Biochemist: This site on an Actinomycetes acyl-CoA thioesterase combines a strand's polar backbone, nonpolar side chains and several charges. How does a 65-residue minibinder satisfy them all in competition with water?

The target is MSARNETAWRMFENDRASKNLGMRLVRADHGTAVVEMTVGPLMVNGHGIAHGGFVFTLADTAFACACNTDGGGVTVAAGADVTFVAAAREGDVLVATAQERTLYGRSGLYDVTVRRDGEVVAEFRGRSRTLAPRA

The starting binder is SKSEELVFGNIRVRNRRVDGIFSARVEFIPDDDEDEDEALEKPSSSEAKSLIISAINWFEDNSRS

Here is the predicted structure of the unmutated complex.
């Protein structure tokens, strides 16, 4: 039913950082996206707990896929906040679900929830900015 | 509570730990001679992503108790 967001899929296919981290784009619609990532051995501390920076990057990738849409201008991050509420461990499959909340002018707010096995690991809010066309 | 701010070029990362809860804020800040759109138009590279990851991870490791 929802039109596939081809911009997000193309952007993700060309995203070397996401490829290196083993992320998979599960779904990208206009204003929503779902990205999966298995916590790898290079992402954990000495206790086997995923470093928060990798969880942040997963959420940021889902945010980018949600806010860059077919027919839209180039949209980039102006900033983001994240709160980590549970640990993730090596081997966990993390699912980031991004959702547009509101647009105002050339800016947008998007929420991303990262879950492991249905439990919330992190909550993320991205602030987007659609860049002015070049003259 | 503990907090720390790290700056890498136009990237600012503010990390906080309050009551055991870790949070981070990432902002892209224009240089003095850039407008906001110009600063944001320079998209993050994989190097910029690595710096952000490192800043968050460093605080997490050094603010735990």
């Amino acid at each position: 039913m929802s039109a596939r967001n081809e911009t997000a899929w193309r952007m993700f296919e060309n995203d070397r950082a996401s490829k290196n981290l083993g992320m998979r784009l599960v779904r990208a619609d206009h204003g929503t996206a779902v990205v999966e990532m298995t916590v790898g051995p290079l992402m954990v501390n000495g206790h086997g707990i995923a470093h928060g920076g990798f969880v942040f990057t997963l959420a940021d990738t889902a945010f980018a896929c949600a806010c860059n849409t077919d027919g839209g201008g180039v949209t980039v991050a102006a900033g983001a906040d994240v709160t980590f509420v549970a640990a993730a461990r090596e081997g966990d499959v993390l699912v980031a679900t991004a959702q547009e909340r509101t647009l105002y002018g050339r800016s947008g707010l998007y929420d991303v929830t990262v879950r492991r096995d249905g439990e919330v690991v992190a909550e993320f809010r991205g602030r987007s900015r659609t860049l002015a066309p070049r003259a | 509570s503990k907090s720390e701010e790290l700056v890498f070029g136009n990237i600012r990362v503010r990390n906080r730990r309050v009551d055991g809860i870790f949070s981070a804020r990432v902002e892209f800040i224009p240089d003095d001679d850039e407008d906001e759109d110009e600063a944001l138009e320079k998209p993050s590279s994989s190097e910029a992503k690595s710096l952000i990851i490192s800043a968050i991870n460093w605080f997490e490791d050094n603010s735990r108790s």

Structural biologist: The structures and outcomes here are all computed rather than measured, so real binding may differ.

Biochemist: Take threonine in place of binder Ala24, whose backbone hydrogen-bonds to target Val82, and methionine in place of Ile52, which touches target Phe56. Might this variant bind more poorly?

Structural biologist: Yes, far poorer binding is expected, so the starting design remains the parent, our best so far. No reliable bound arrangement emerges. Crowding is possible, but neither replacement can be singled out.

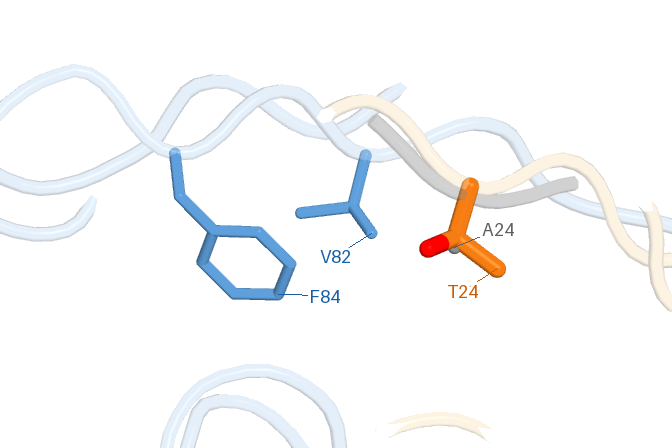
Threonine (orange) in place of binder Ala24 (gray), with target Val82 and Phe84 in blue. Only one of the repeated predictions is pictured each time, with dashes for its possible hydrogen bonds; some don't hold up in repeat predictions, and the text doesn't count them.

Biochemist: Consider leucine in place of Phe22, which rests against target Phe84 and pairs with its backbone, plus aspartate in place of Ser46, which has no lasting target contact. Can you tell me whether they damage the interface?

Structural biologist: No, they are predicted to benefit binding, and both are kept. Leu22 preserves those contacts, while Asp46 grazes target Ala17. Leucine may fit more easily than a ring, though either replacement could be responsible.

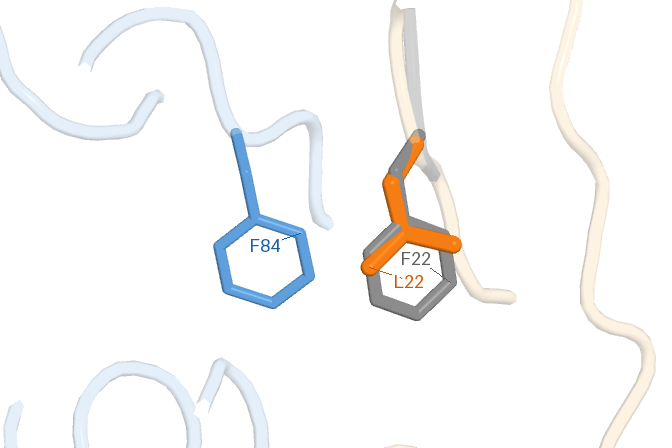
Leucine in place of binder Phe22, with target Phe84.

Biochemist: Binder Lys49 forms a salt bridge with target Asp15, and Ile53 touches target Gly53, Phe54 and Thr57. Should I expect a boost from phenylalanine in place of Lys49 and leucine in place of Ile53?

Structural biologist: No, expect a decline; the parent stays. Phe49 lies against target Asp60, and Leu53 loses target Thr57. Trading a charge pair for a nonpolar ring beside a carboxylate may be costly, but that change isn't isolated.

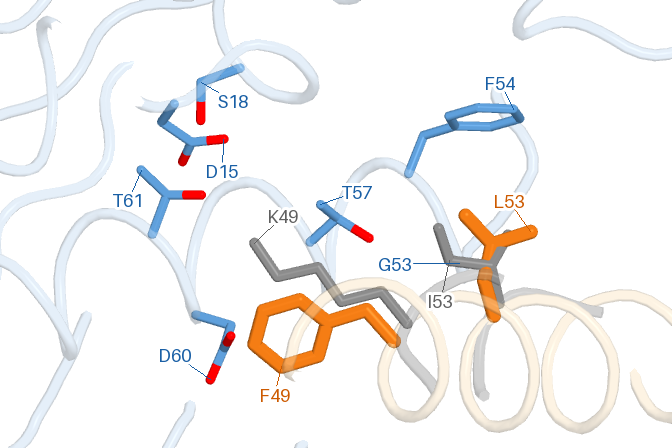
Phenylalanine and leucine in place of binder Lys49 and Ile53, with target residues including Asp15, Thr57 and Asp60.

Biochemist: Glu4, on the binder's first strand, makes no persistent target contact. Is the variant with alanine in its place worse than the parent?

Structural biologist: No, it is predicted to be better and becomes the parent. Alanine makes no contact either. Elsewhere, binder Phe28 gains target Ala77, and binder Arg25 nears the like-charged target Arg127, shifts that don't clearly explain the gain.

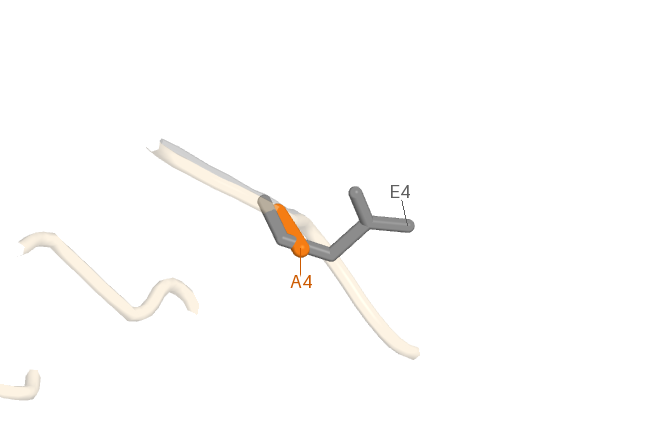
Alanine in place of binder Glu4.

Biochemist: Val26, on the binder's third strand, touches target Phe56 and pairs with the backbone of target Ala80. Does histidine in its place sacrifice binding strength?

Structural biologist: Yes, predicted strength falls sharply, and valine stays. The binder can no longer be placed with confidence. A rigid, polar ring probably suits this nonpolar spot badly.

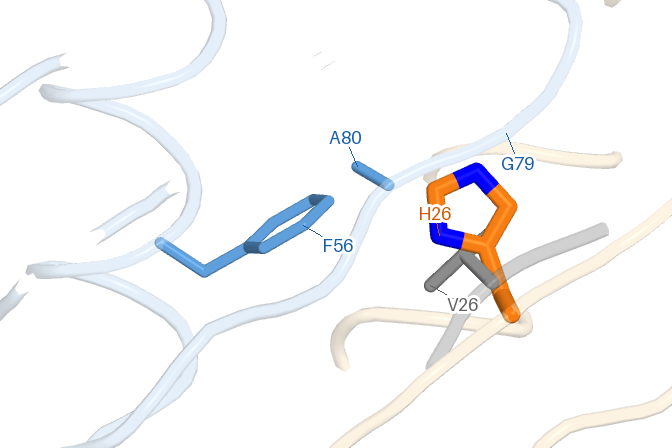
Histidine in place of binder Val26, with target Phe56, Gly79 and Ala80.

Biochemist: Glu41, in the binder's first helix, touches target Leu131 and forms a salt bridge with target Arg134. Might phenylalanine in its place weaken binding?

Structural biologist: No, similar binding is expected, and the parent stays. The ring keeps Leu131 but gives up the bridge, while binder Asp46 no longer sits near the like-charged target Asp15. The bridge appears dispensable.

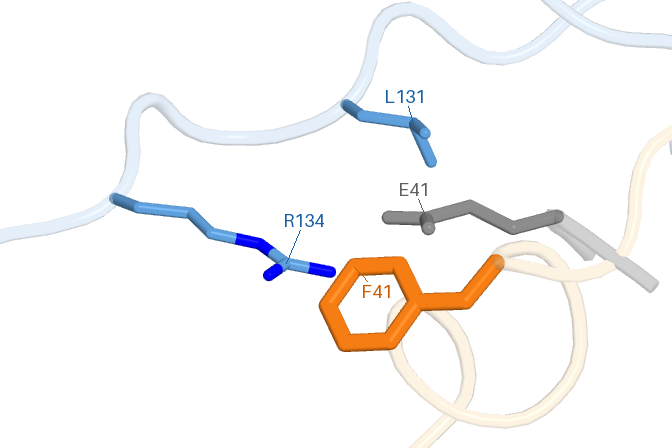
Phenylalanine in place of binder Glu41, with target Leu131 and Arg134.

Biochemist: Binder Arg25 lies along target Asp81 and pairs with its charge, close to target Arg127. Would you be able to say whether phenylalanine in its place damages the interface?

Structural biologist: Yes, modelled binding suffers, so arginine stays. The ring only brushes target Ala80, Asp81 and Arg127. Binder Lys49 gains a hydrogen bond to target Ser18, but salt bridges disappear from binder Glu36 and Asp37 to target Arg129, and from Asp37 to target Arg106. Lost charge pairing, local and distant, probably explains the decline.

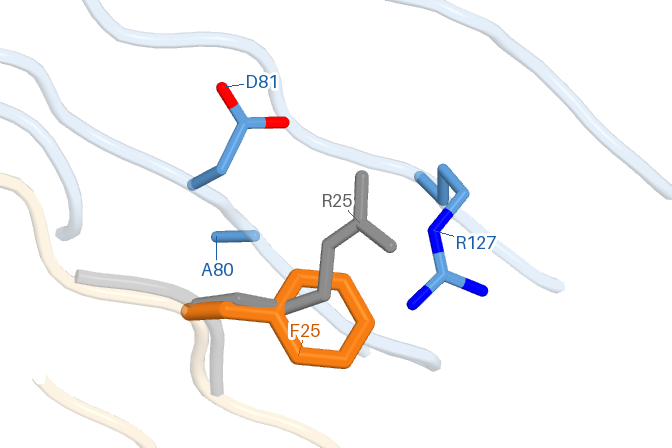
Phenylalanine in place of binder Arg25, with target Ala80, Asp81 and Arg127.

Biochemist: Should I expect a boost from glutamine in place of Ser44, a first-helix residue without a regular target partner?

Structural biologist: No, expect little change; serine stays. Glutamine just reaches target Val76 and Ala77, presumably too lightly to matter.

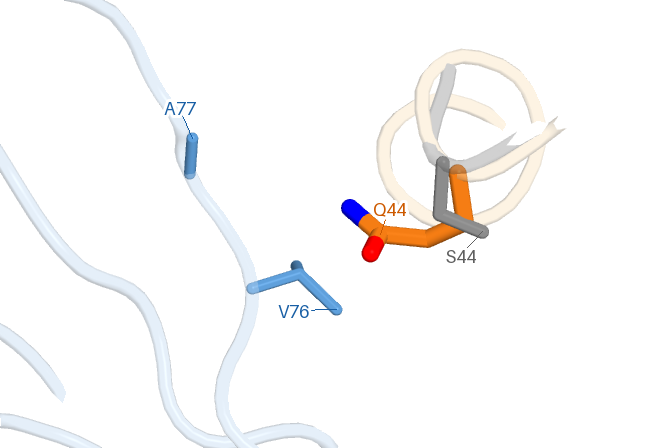
Glutamine in place of binder Ser44, with target Val76 and Ala77.

Biochemist: Take valine in place of Ser23, which touches target Thr83, and threonine in place of Asp46, which sits near target Asp15. Is this variant worse than the parent?

Structural biologist: Yes, it is predicted to be worse, and neither is kept. Val23 still meets Thr83, and Thr46 skims target Ala17. Removing a like-charge pairing ought to help, so the contacts don't explain this.

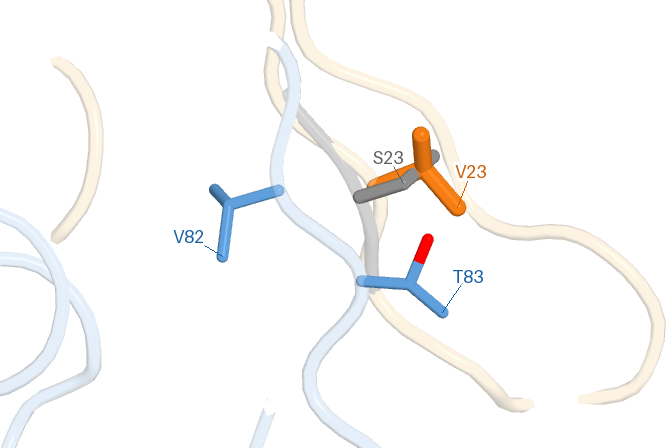
Valine in place of binder Ser23, with target Val82 and Thr83.

Biochemist: Does valine in place of Ile29, a loop residue that doesn't engage the target, sacrifice strength?

Structural biologist: No, predicted strength is preserved, and the parent stays. Valine doesn't engage it either, so the missing carbon probably matters little.

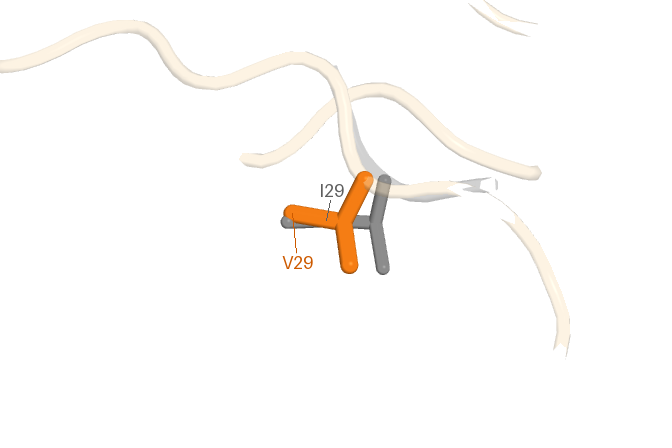
Valine in place of binder Ile29.

Biochemist: Might phenylalanine in place of Ile53, which meets target Gly53, Phe54 and Thr57 from the binder's second helix, give poorer binding?

Structural biologist: No, binding is expected to be similar; isoleucine stays. The ring retains target Gly53 and Phe54 but not Thr57. Binder Ile56 loses target Gly53, and target Asp15 loses both its attraction to binder Lys49 and its repulsion from binder Asp46. Those charge effects may offset each other.

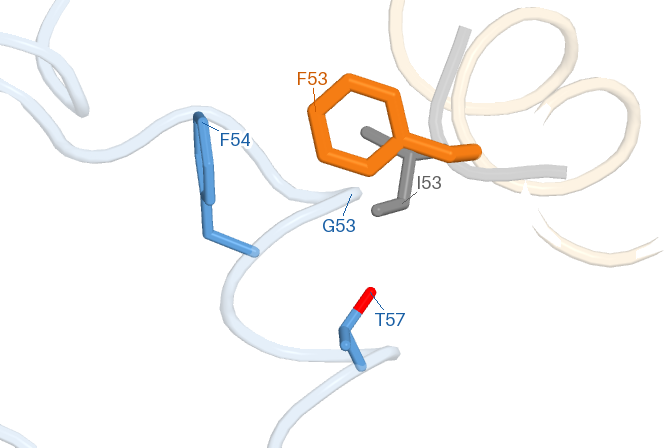
Phenylalanine in place of binder Ile53, with target Gly53, Phe54 and Thr57.

Biochemist: Binder Leu22 has packing and backbone contacts with target Phe84. Can you tell me whether tyrosine in its place damages the interface?

Structural biologist: Yes, binding is predicted to suffer, so leucine stays. Tyrosine keeps the same contacts, which leaves the cause unclear. Together with the earlier phenylalanine, it suggests that aromatic rings fit less well here.

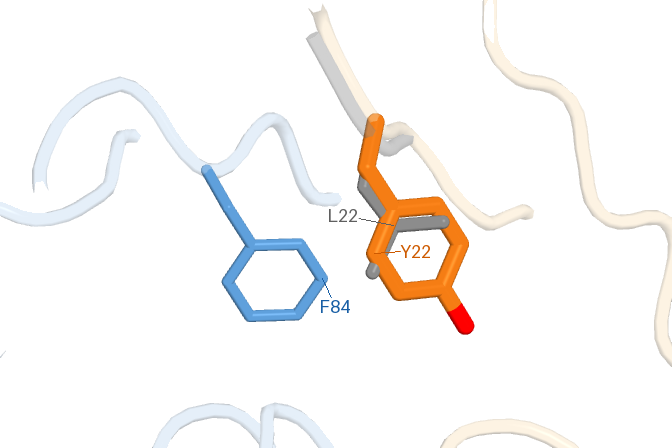
Tyrosine in place of binder Leu22, with target Phe84.

Biochemist: Pro43, in the binder's first helix, has no stable target contact. Should I expect glycine in its place to boost binding?

Structural biologist: Yes, a boost is predicted, and glycine is carried forward. It adds no contact, while binder Lys49 loses its bridge to target Asp15 and binder Ile53 loses target Phe54. Removing proline's ring may let the helix settle differently, but that is an inference.

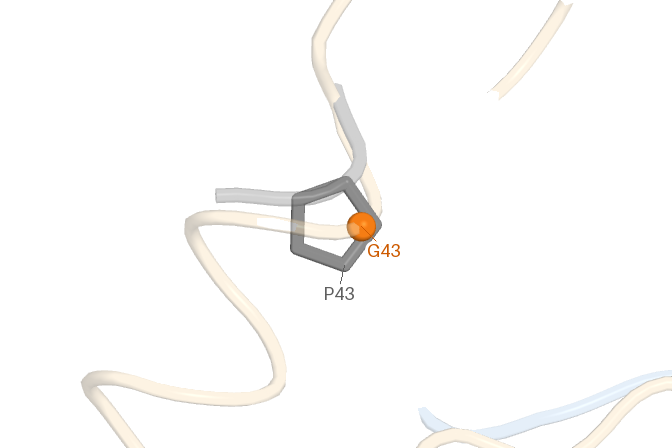
Glycine in place of binder Pro43.

Biochemist: Consider glycine in place of loop residue Asp33 and valine in place of first-helix Ala39. Neither original holds on to the target. Is this variant worse than the parent?

Structural biologist: No, it is computed to bind better, and both join the parent. Neither new residue contacts the target consistently. An effect on the binder's own shape is plausible, and I can't divide the credit.

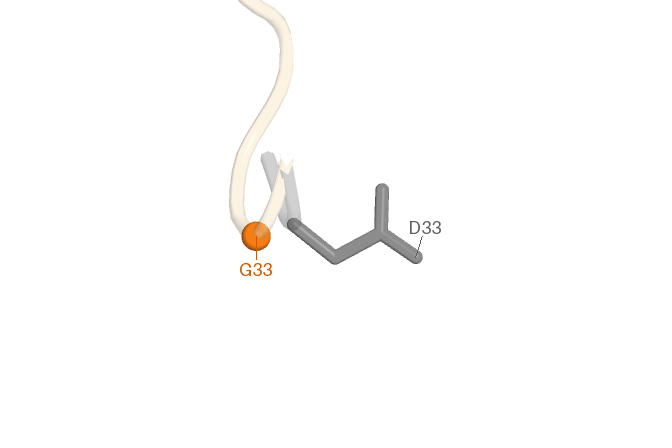
Glycine in place of binder Asp33.

Biochemist: Binder Phe28 covers target Ala77, Ala78 and Gly79. Does tyrosine in its place sacrifice strength?

Structural biologist: No, modelled strength is preserved; phenylalanine stays. Tyrosine covers the same residues, although binder Glu36 loses its bridge to target Arg129. The hydroxyl seems to add little.

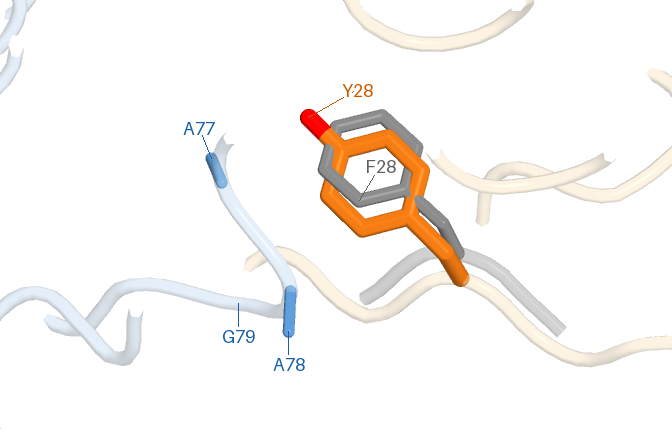
Tyrosine in place of binder Phe28, with target Ala77, Ala78 and Gly79.

Biochemist: Take valine in place of Leu22, beside target Phe84, and tryptophan in place of Ile56, which nestles against target Gly52, Gly53, Phe56 and Phe84. Might this variant bind more poorly?

Structural biologist: Yes, much poorer binding is expected, and neither is kept. Val22 retains leucine's contacts, while Trp56 exchanges target Gly52 for Val82. Binder Glu60 gains target His51, and binder Ile53 loses target Thr57. The bulky indole may displace the second helix, though valine could also contribute.

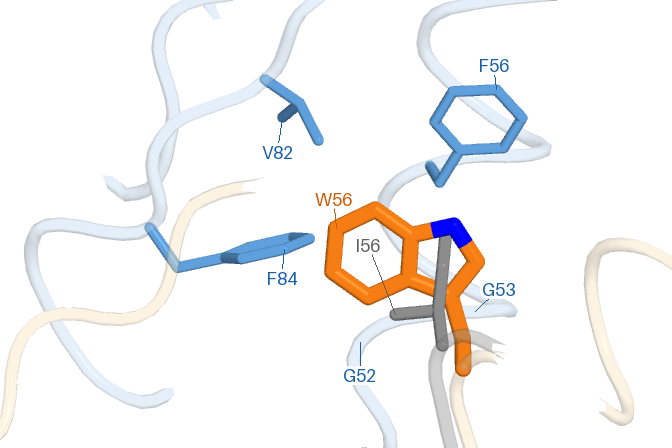
Tryptophan in place of binder Ile56, with target Gly52, Gly53, Phe56, Val82 and Phe84.

Biochemist: Could you say whether isoleucine in place of Phe28, the ring over target Ala77, Ala78 and Gly79, damages the interface?

Structural biologist: No, predicted binding holds, and the parent stays. That packing goes, but Ile28 hydrogen-bonds backbone to backbone with target Ala78, and the backbone of binder Val26 bonds to target Arg127. These bonds may compensate.

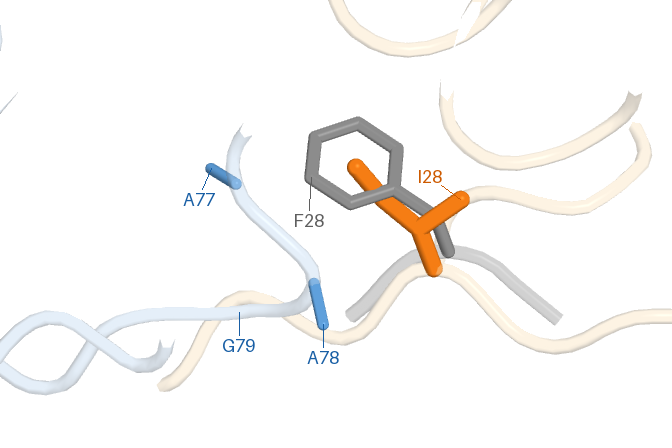
Isoleucine in place of binder Phe28, with target Ala77, Ala78 and Gly79.

Biochemist: Binder Val26 meets target Phe56 and Ala80, and Ile53 now meets target Gly53 and Thr57. Should I expect a boost from leucine in place of Val26 and alanine in place of Ile53?

Structural biologist: No, expect about the same binding; neither is kept. Leu26 keeps the backbone bond and leans on Ala80 instead of Phe56. Ala53 touches only Gly53, and binder Phe28 loses target Gly79. Both positions seem to allow some nonpolar variation, though opposing effects could cancel.

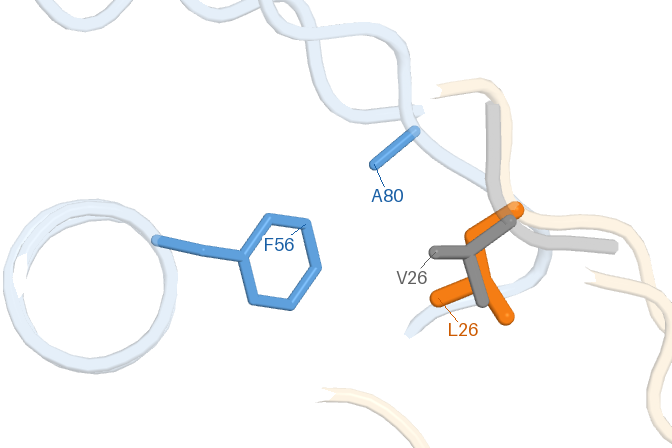
Leucine in place of binder Val26, with target Phe56 and Ala80.

Biochemist: Which design comes out best overall?

Structural biologist: The one carrying Ala4, Leu22, Gly33, Val39, Gly43 and Asp46. It is predicted to bind far better than the start, with a confidently modelled interface.

Its sequence is SKSAELVFGNIRVRNRRVDGILSARVEFIPDDGEDEDEVLEKGSSDEAKSLIISAINWFEDNSRS

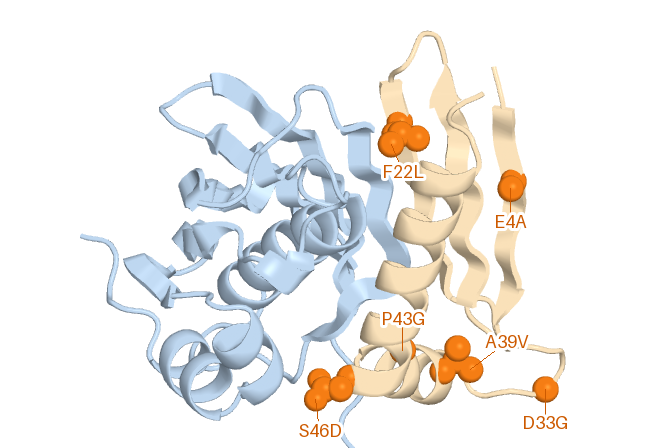
The final complex, with the target pale blue, the binder pale orange and side chains that differ from the start as orange spheres.

Biochemist: So what does this target want from a binder?

Structural biologist: The predictions favor a strand whose positions 22, 24 and 26 pair with the backbones of target Phe84, Val82 and Ala80. They prefer leucine at 22, a modest aliphatic side chain at 26, and arginine at 25 facing target Asp81. Position 28 accepts phenylalanine, tyrosine or isoleucine.

In the favored design, binder Ile52 and Ile56 cover target Phe56, Asn57 and Glu60 hydrogen-bond to the backbones of target Gly53 and Gly52, and binder position 53 tolerates different nonpolar sizes. On the first helix, Leu40 meets target Ala78, while the acidic Glu36, Asp37 and Glu41 face target arginines, though the bridges from 36 and 41 each seem expendable. Several predicted gains arise outside direct contact, including the removal of proline at 43, so the supporting scaffold deserves attention too.

The predictions argue against histidine at 26, phenylalanine at 25 and tyrosine at 22. They also suggest caution with threonine at 24, methionine at 52, valine at 22 and tryptophan at 56, although those appear only in paired replacements.